# Recognizing a polar rim and a helical patch with a nanobody

A binder at this site must satisfy two kinds of chemistry at once. The target, an Ig-like domain-containing protein from Neisseriaceae, offers a helical stretch with an exposed methionine beside strands and loops bearing amides and a glutamate. Nonpolar surface favors close packing, while polar groups need hydrogen-bond partners to replace the water they lose.

Target sequence: MKKALFLALCGLFAAAAHAGCTESGQQCVHYKNGNVAGEGACSVKKCQTPTGSSLSWKQKNGPAVSVETDAKSGKTLVNKKPGGQVKNGNAASMGLTCYAADANKNEQFCATSY

Starting nanobody: EVQLVESGGGLVQPGGSLRLSCAASGYTVSDYDMGWYRQAPGKGREFVAAIFYSGSTHYADSVKGRFTISRDNSKNTVYLQMNSLRAEDTAVYYCAAGERSIYGESYWGQGTQVTVSS

Modelled complex:
Amino acid sequence: MKKALFLALCGLFAAAAHAGCTESGQQCVHYKNGNVAGEGACSVKKCQTPTGSSLSWKQKNGPAVSVETDAKSGKTLVNKKPGGQVKNGNAASMGLTCYAADANKNEQFCATSY
Amino acid sequence: EVQLVESGGGLVQPGGSLRLSCAASGYTVSDYDMGWYRQAPGKGREFVAAIFYSGSTHYADSVKGRFTISRDNSKNTVYLQMNSLRAEDTAVYYCAAGERSIYGESYWGQGTQVTVSS
């Protein structure tokens, strides 16, 4: 009986920040100085907004990770620094996609894709 | 020399089960991340399942709940138990092993055919 269906409250949120988000249980791997520093289950949040797209998760016993791509420029930030997807053949063979800041390719943040 | 040899493929009816094996030599399976991929005719290679060094597992959504990856360190072997098989599971299945460094190598087996057909 209490259905707040179609209340105009959607506009009360930063709707662009919440639009088109999904969250899924994955496996995440953190490479530090070129070696595995942590691995384990993670919850990956994937968002699509008019201004861009993002992936985020918390590495088990490690850092929070964000990967943000601006829709207009196409530029990607990894933990708020210029970066992007990087090649990691070992990780790819296990279904992982890896990201790094341009300034430090030996620290990589990887998650299984969905 | 690192070698991976898959076995256990075959012809099975829909709803049936198969267990694939990946026997490793030249390394110890518990020291690596191990995975299974598959490739159907005319399609790209698709991730199926992984078992990481820590023992954590991950599955593609298409097989989750039906397939189970495991390893037996005493036999230096990784398994893929495939239950509730469907026609769309028809593919060549490849075992893979990955070294745990961004500079390391990955290794692949020759593949084993799985055919699900009435």
């Amino acid at each position: 009986m209490k259905k707040a269906l179609f209340l105009a409250l959607c506009g009360l949120f930063a709707a662009a920040a919440h639009a088109g988000c999904t969250e899924s249980g994955q496996q995440c791997v953190h490479y530090k100085n070129g070696n595995v520093a942590g691995e384990g289950a993670c919850s990956v949040k994937k968002c699509q907004t008019p201004t861009g797209s993002s992936l985020s998760w918390k590495q088990k016993n490690g850092p929070a990770v964000s990967v943000e791509t601006d829709a207009k420029s196409g530029k990607t930030l990894v933990n708020k620094k210029p970066g992007g997807q990087v090649k990691n053949g070992n990780a790819a063979s296990m279904g992982l996609t890896c990201y790094a800041a341009d300034a430090n390719k030996n620290e990589q943040f990887c998650a299984t894709s969905y | 020399e690192v070698q991976l040899v898959e076995s256990g493929g075959g012809l099975v009816q829909p709803g049936g089960s198969l267990r694939l094996s990946c026997a490793a030599s030249g390394y110890t399976v518990s020291d690596y991340d191990m995975g299974w991929y598959r490739q159907a005719p005319g399609k790209g290679r698709e991730f199926v399942a992984a078992i990481f060094y820590s023992g954590s597992t991950h599955y593609a959504d298409s097989v989750k709940g039906r397939f189970t990856i495991s390893r037996d360190n005493s036999k230096n072997t990784v398994y893929l138990q495939m239950n509730s098989l469907r026609a769309e599971d028809t593919a060549v299945y490849y075992c893979a092993a990955g070294e745990r460094s961004i500079y390391g190598e990955s290794y692949w087996g020759q593949g084993t055919q799985v055919t699900v057909s009435s």

All structures and binding changes here are computed from modelled interfaces, not measured. Numbering runs sequentially along each chain, without an antibody scheme. Each step alters the baseline, the best design so far, and substituted positions always belong to the binder.

## The edges of the binding loops

Step 1 substitutes R to Y at position 100 in CDR3, where arginine lies against target V36 and forms a salt bridge with target E39. The predicted verdict is a loss. Tyrosine keeps the V36 contact and adds a backbone hydrogen bond there, but cannot pair charges with E39. The missing charge probably matters, especially as binder D33 puts another negative group near that glutamate.

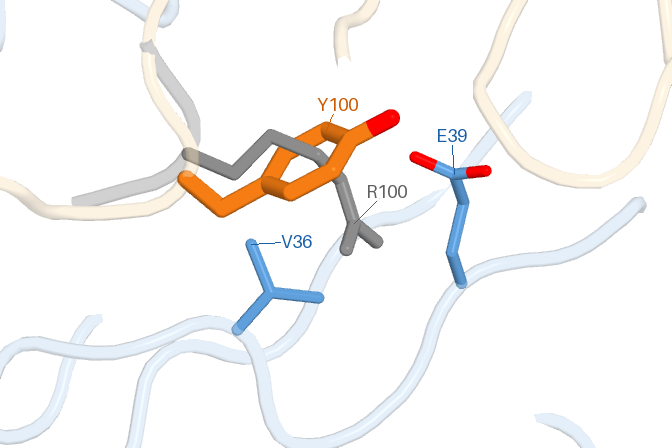
R to Y at position 100 beside V36 and E39, with the old side chain gray, the new one orange and target residues blue. In every panel, a dashed line is a polar contact in that particular model; a bond that most other predictions lack is treated as absent in the text.

Step 2 makes Y to H at position 53 in CDR2, where tyrosine only grazes target E39. The modelled effect on binding is essentially nil. Histidine is equally peripheral, so neither ring appears to contribute much.

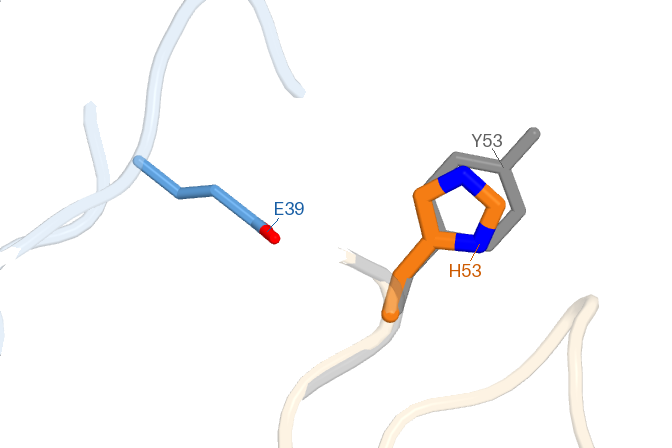
Y to H at position 53, with target E39.

Step 3 introduces V to I at position 29, a CDR1 site with no lasting target contact. With isoleucine in place, predicted affinity holds. The added carbon also finds no partner on the target.

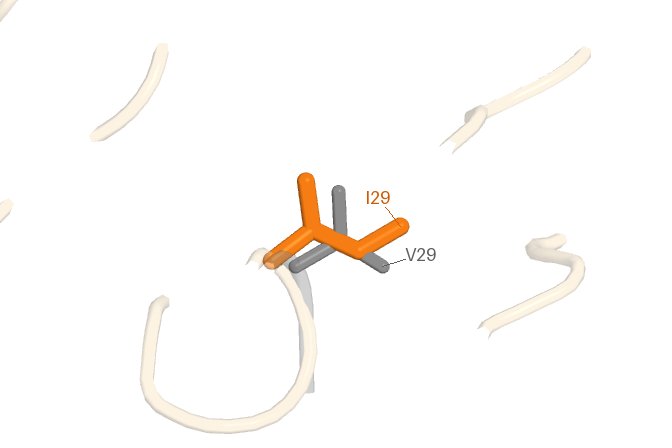
V to I at position 29, with no target residue near enough to draw.

## CDR3 against the target's amides

Step 4 makes S to T at position 106, whose backbone hydrogen-bonds to target N90. The variant is predicted to bind about as well as the baseline. Threonine adds a side-chain bond to N90, while binder T57 and H58 lose contact with target Q27, and these changes may cancel.

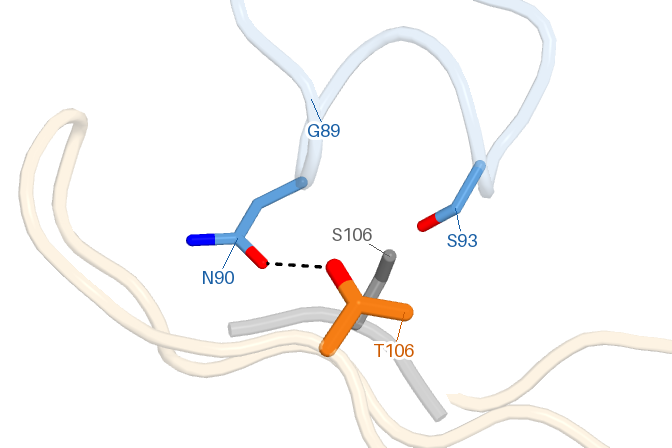
S to T at position 106, with target G89, N90 and S93.

Step 5 combines Y to L at position 103 with G to D at position 104. The tyrosine hydrogen-bonds to target N106, and the glycine backbone to target N90. The computed verdict is a loss. Both bonds disappear, leaving the new residues only brushing the target, and CDR2 loses bonds to target E39 and Q27. Fewer polar links plausibly explain the result, but the two substitutions cannot be separated.

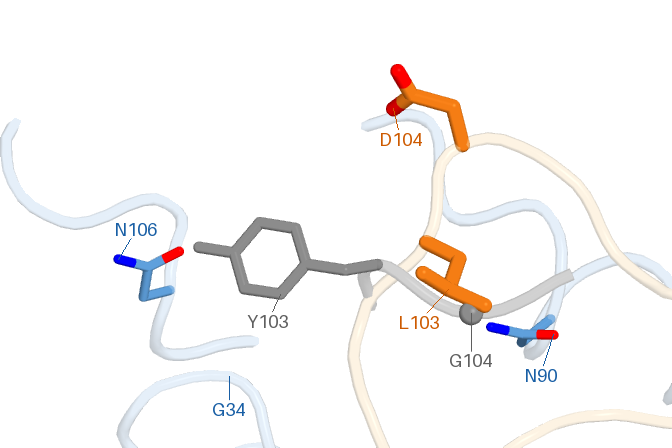
Y to L at position 103 and G to D at position 104, with target G34, N90 and N106.

Step 6 makes I to N at position 102. Isoleucine nestles among target Y31, G34, N106 and Q108, with a backbone-to-backbone hydrogen bond to G34. What this variant does to predicted binding is reduce it. Asparagine retains only the backbone bond, and the binder shifts its pose. A polar amide seems a poor substitute for a branched hydrocarbon in this niche.

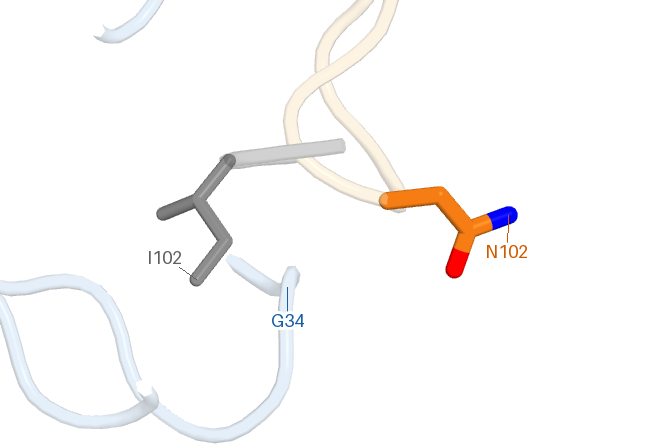
I to N at position 102 beside target G34, with the old binder laid onto the new pose.

Step 7 tests I to P at position 102, replacing the same well-packed isoleucine. When proline enters the binder, predicted affinity falls. Its ring touches target Y31, G34 and N88 but misses N106 and Q108. Proline has no backbone NH, and the G34 bond vanishes, along with three backbone bonds from neighboring residues to target N90. Nonpolar character alone thus appears insufficient: reach and backbone geometry probably count too.

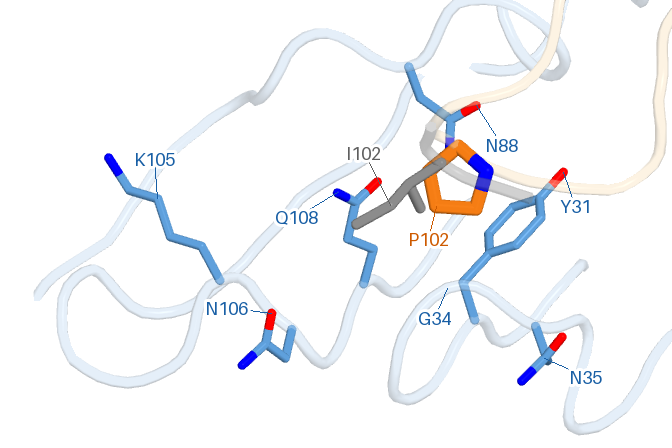
I to P at position 102, with target residues including Y31, G34, N88, N106 and Q108.

## The helical patch and its neighboring loops

Step 8 makes G to A at position 98, at the base of CDR3, where glycine scarcely reaches target N90, S93 and M94. Versus the baseline, this variant is predicted to be the stronger binder, and it becomes the new baseline. The methyl group settles against N90 and M94. Binder S106 gains hydrogen bonds to target N90 and S93, and binder R100 gains a backbone bond to target V36. Alanine likely fills a small gap and may also steady the loop.

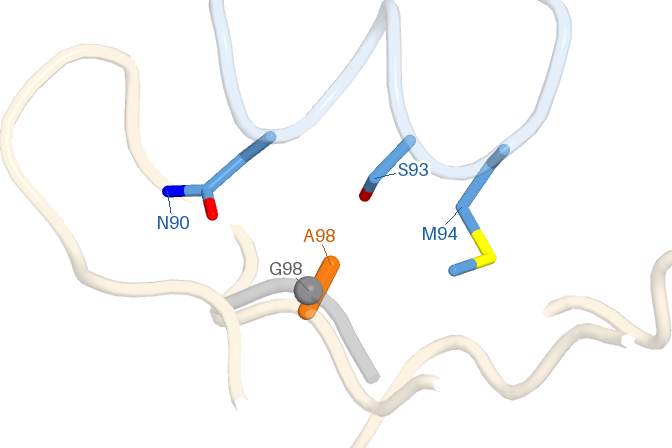
G to A at position 98, with target N90, S93 and M94.

Step 9 pairs S to R at position 101 with G to L at position 104. The serine hydroxyl bonds to the backbone of target G34, and both residues use their backbones to bond with target N90. The modelled verdict is a loss. The N90 bonds survive, but arginine trades the G34 bond for contact with target N35, and binder S54 loosens its hold on target E39. The extra bulk may strain the fit, though neither substitution can be singled out.

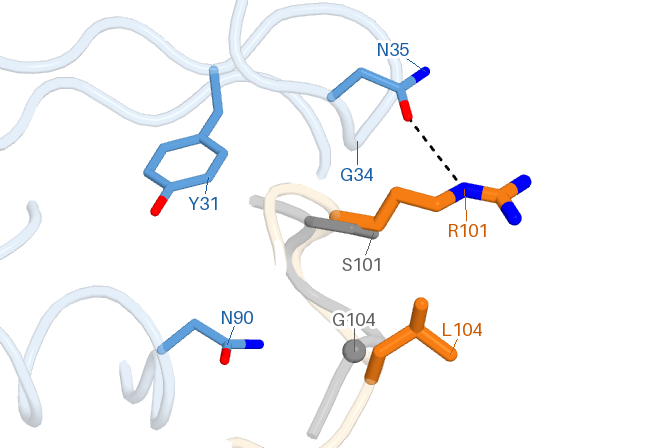
S to R at position 101 and G to L at position 104, with target Y31, G34, N35 and N90.

Step 10 joins A to L at position 50 with G to Y at position 104. The CDR2 alanine rests on target M94, and the glycine backbone bonds to target N90. The effect on predicted binding is a large reduction. Both contacts persist and some hydrogen bonds appear elsewhere, yet binder F52 leaves target L96 and binder S54 loses its backbone bond and packing with target E39. Leucine may crowd M94 and displace CDR2, but the tyrosine could equally be responsible.

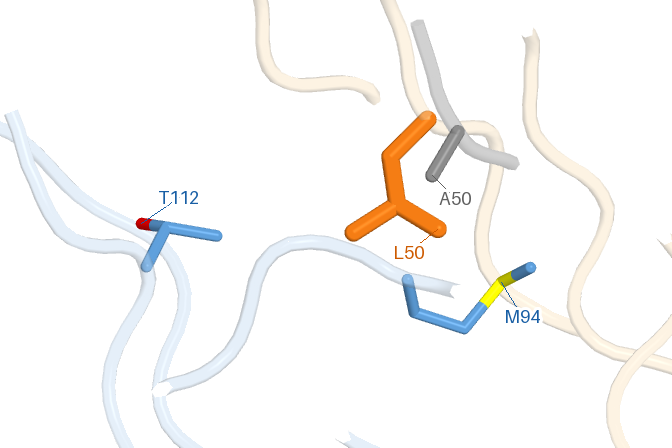
A to L at position 50, with target M94 and T112.

## CDR2 along the strands

Step 11 makes S to R at position 54. Serine sits against target E39 and hydrogen-bonds to it through both backbone and side chain. With arginine in the binder, predicted affinity holds. The backbone bond and packing remain, but the side-chain bond goes and no salt bridge forms, while binder S56 gains a bond to target Q27. Placing a positive charge near a glutamate does not ensure that they pair.

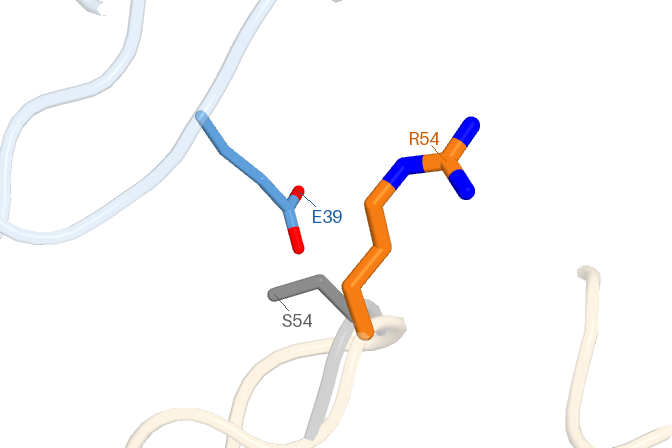
S to R at position 54, with target E39.

Step 12 tries S to H at position 54, replacing the same doubly bonded serine. Versus the baseline, the variant is predicted to be the weaker binder. Histidine keeps the packing and a side-chain bond to target E39, and binder S56 again reaches target Q27, but the backbone bond is lost. Since serine and arginine both keep that bond, it may be the more valuable link.

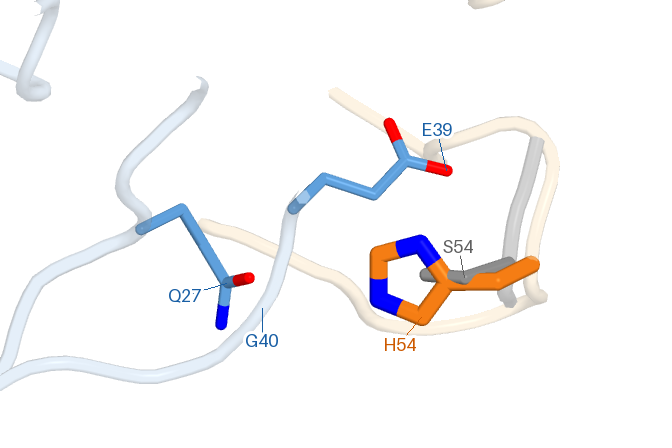
S to H at position 54, with target Q27, E39 and G40.

Step 13 combines H to Y at position 58 with S to T at position 101. Histidine lies against target Q27 and T112, while serine bonds to target G34 and N90. The computed verdict is a gain, and both substitutions enter the baseline. Tyrosine adds packing and a hydrogen bond with target Q26. Threonine keeps only the backbone bond to N90, and CDR3 rearranges: binder Y103 now touches G34 and bonds to N90, while binder G104 and S106 give up their N90 bonds. This step alone cannot apportion the credit.

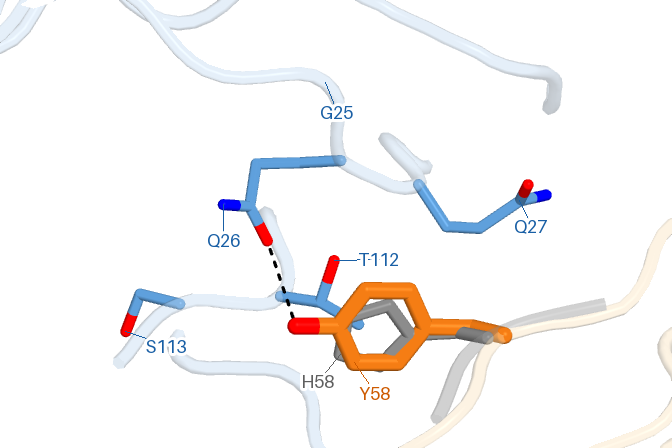
H to Y at position 58, with target residues including Q26, Q27 and T112.

Step 14 reverses one of these with Y to H at position 58, removing the tyrosine that spans target Q26, Q27 and T112. The effect on predicted binding is essentially nothing, and the baseline keeps Y58. Histidine loses Q26 but retains the other two contacts. The Q26 bond therefore seems dispensable, which points to T101 as the likelier source of the earlier gain, perhaps because its branched side chain shapes the loop.

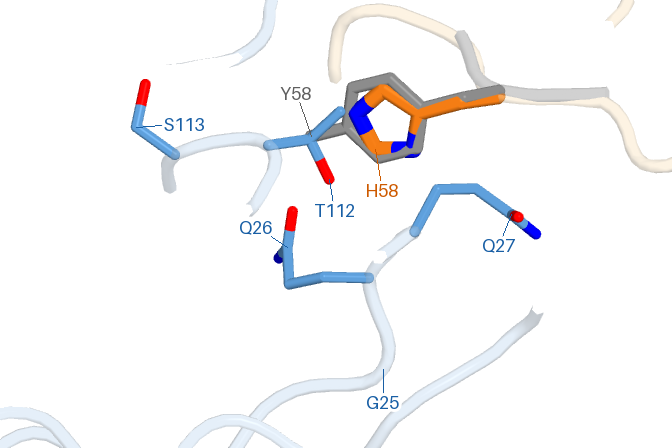
Y to H at position 58, with target residues including Q26, Q27 and T112.

## The periphery of CDR2 and CDR3

Step 15 revisits Y to H at position 53 in the updated baseline, where tyrosine still only skims target E39. With histidine in place, expected affinity holds. The contact stays marginal, consistent with a tolerant position.

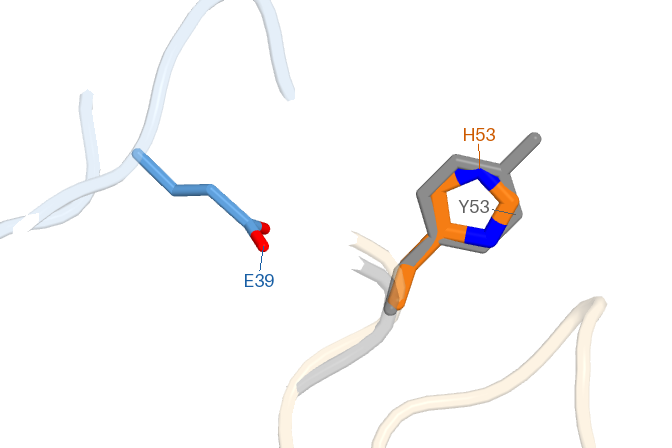
Y to H at position 53 in the updated baseline, with target E39.

Step 16 pairs Y to H at position 53 with S to P at position 106. The tyrosine grazes target E39, and the serine now only brushes target G89, N90 and S93. The variant is predicted to bind about as well as the baseline, which stays unchanged. Histidine remains peripheral, proline lies against G89 and S93, and binder Y58 loses its packing with target Q26. Proline is probably tolerated because this backbone no longer bonds to N90.

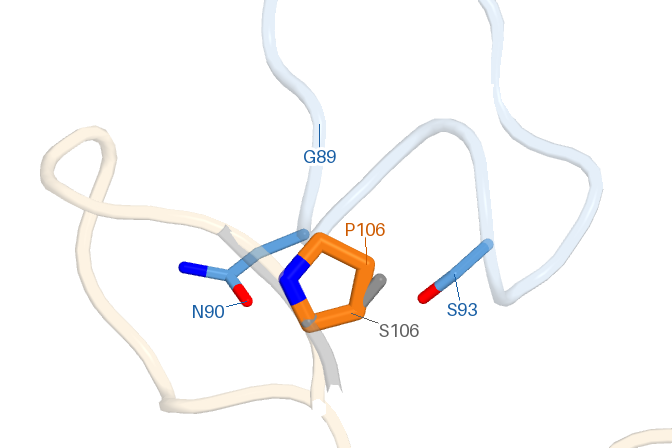
S to P at position 106, with target G89, N90 and S93.

## What the site favors

The best design is that of step 13, carrying A98, Y58 and T101. It is predicted to bind far better than the starting nanobody, with a confidently modelled interface.

Final nanobody: EVQLVESGGGLVQPGGSLRLSCAASGYTVSDYDMGWYRQAPGKGREFVAAIFYSGSTYYADSVKGRFTISRDNSKNTVYLQMNSLRAEDTAVYYCAAAERTIYGESYWGQGTQVTVSS

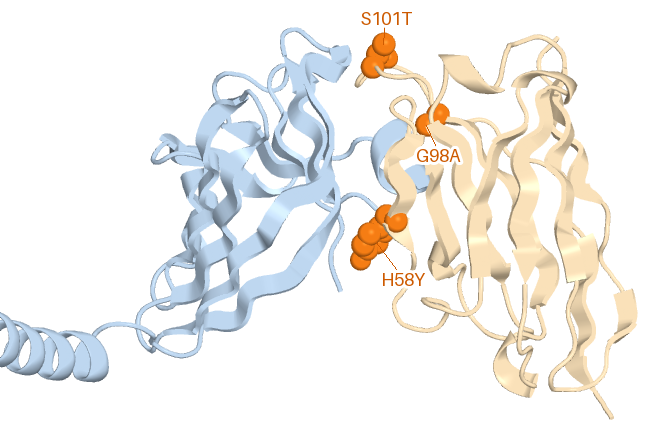
The whole final complex, with the target pale blue, the binder pale orange and side chains that differ from the start as orange spheres.

The predictions favor a snug enclosure of target M94, provided here by binder residues including F47, A50, F52 and A98, with binder Y37 and W108 against target S93. At position 98, a methyl group serves better than none. In the rest of CDR3, they favor a positive side chain at 100 to pair with target E39, probably threonine at 101, and a branched nonpolar residue at 102 that preserves the backbone bond to target G34. Target N90 is met by the loop's backbone, although the participating residues can change.

In CDR2, position 54 appears to need a residue that keeps its backbone bond to target E39, and either histidine or tyrosine suits position 58. Positions 29, 53 and 106 tolerate the substitutions tested. The predictions argue against tyrosine at 100, asparagine or proline at 102, and histidine at 54. They also counsel caution in enlarging A50 or G104: every such variant fares worse, although each carries a second substitution.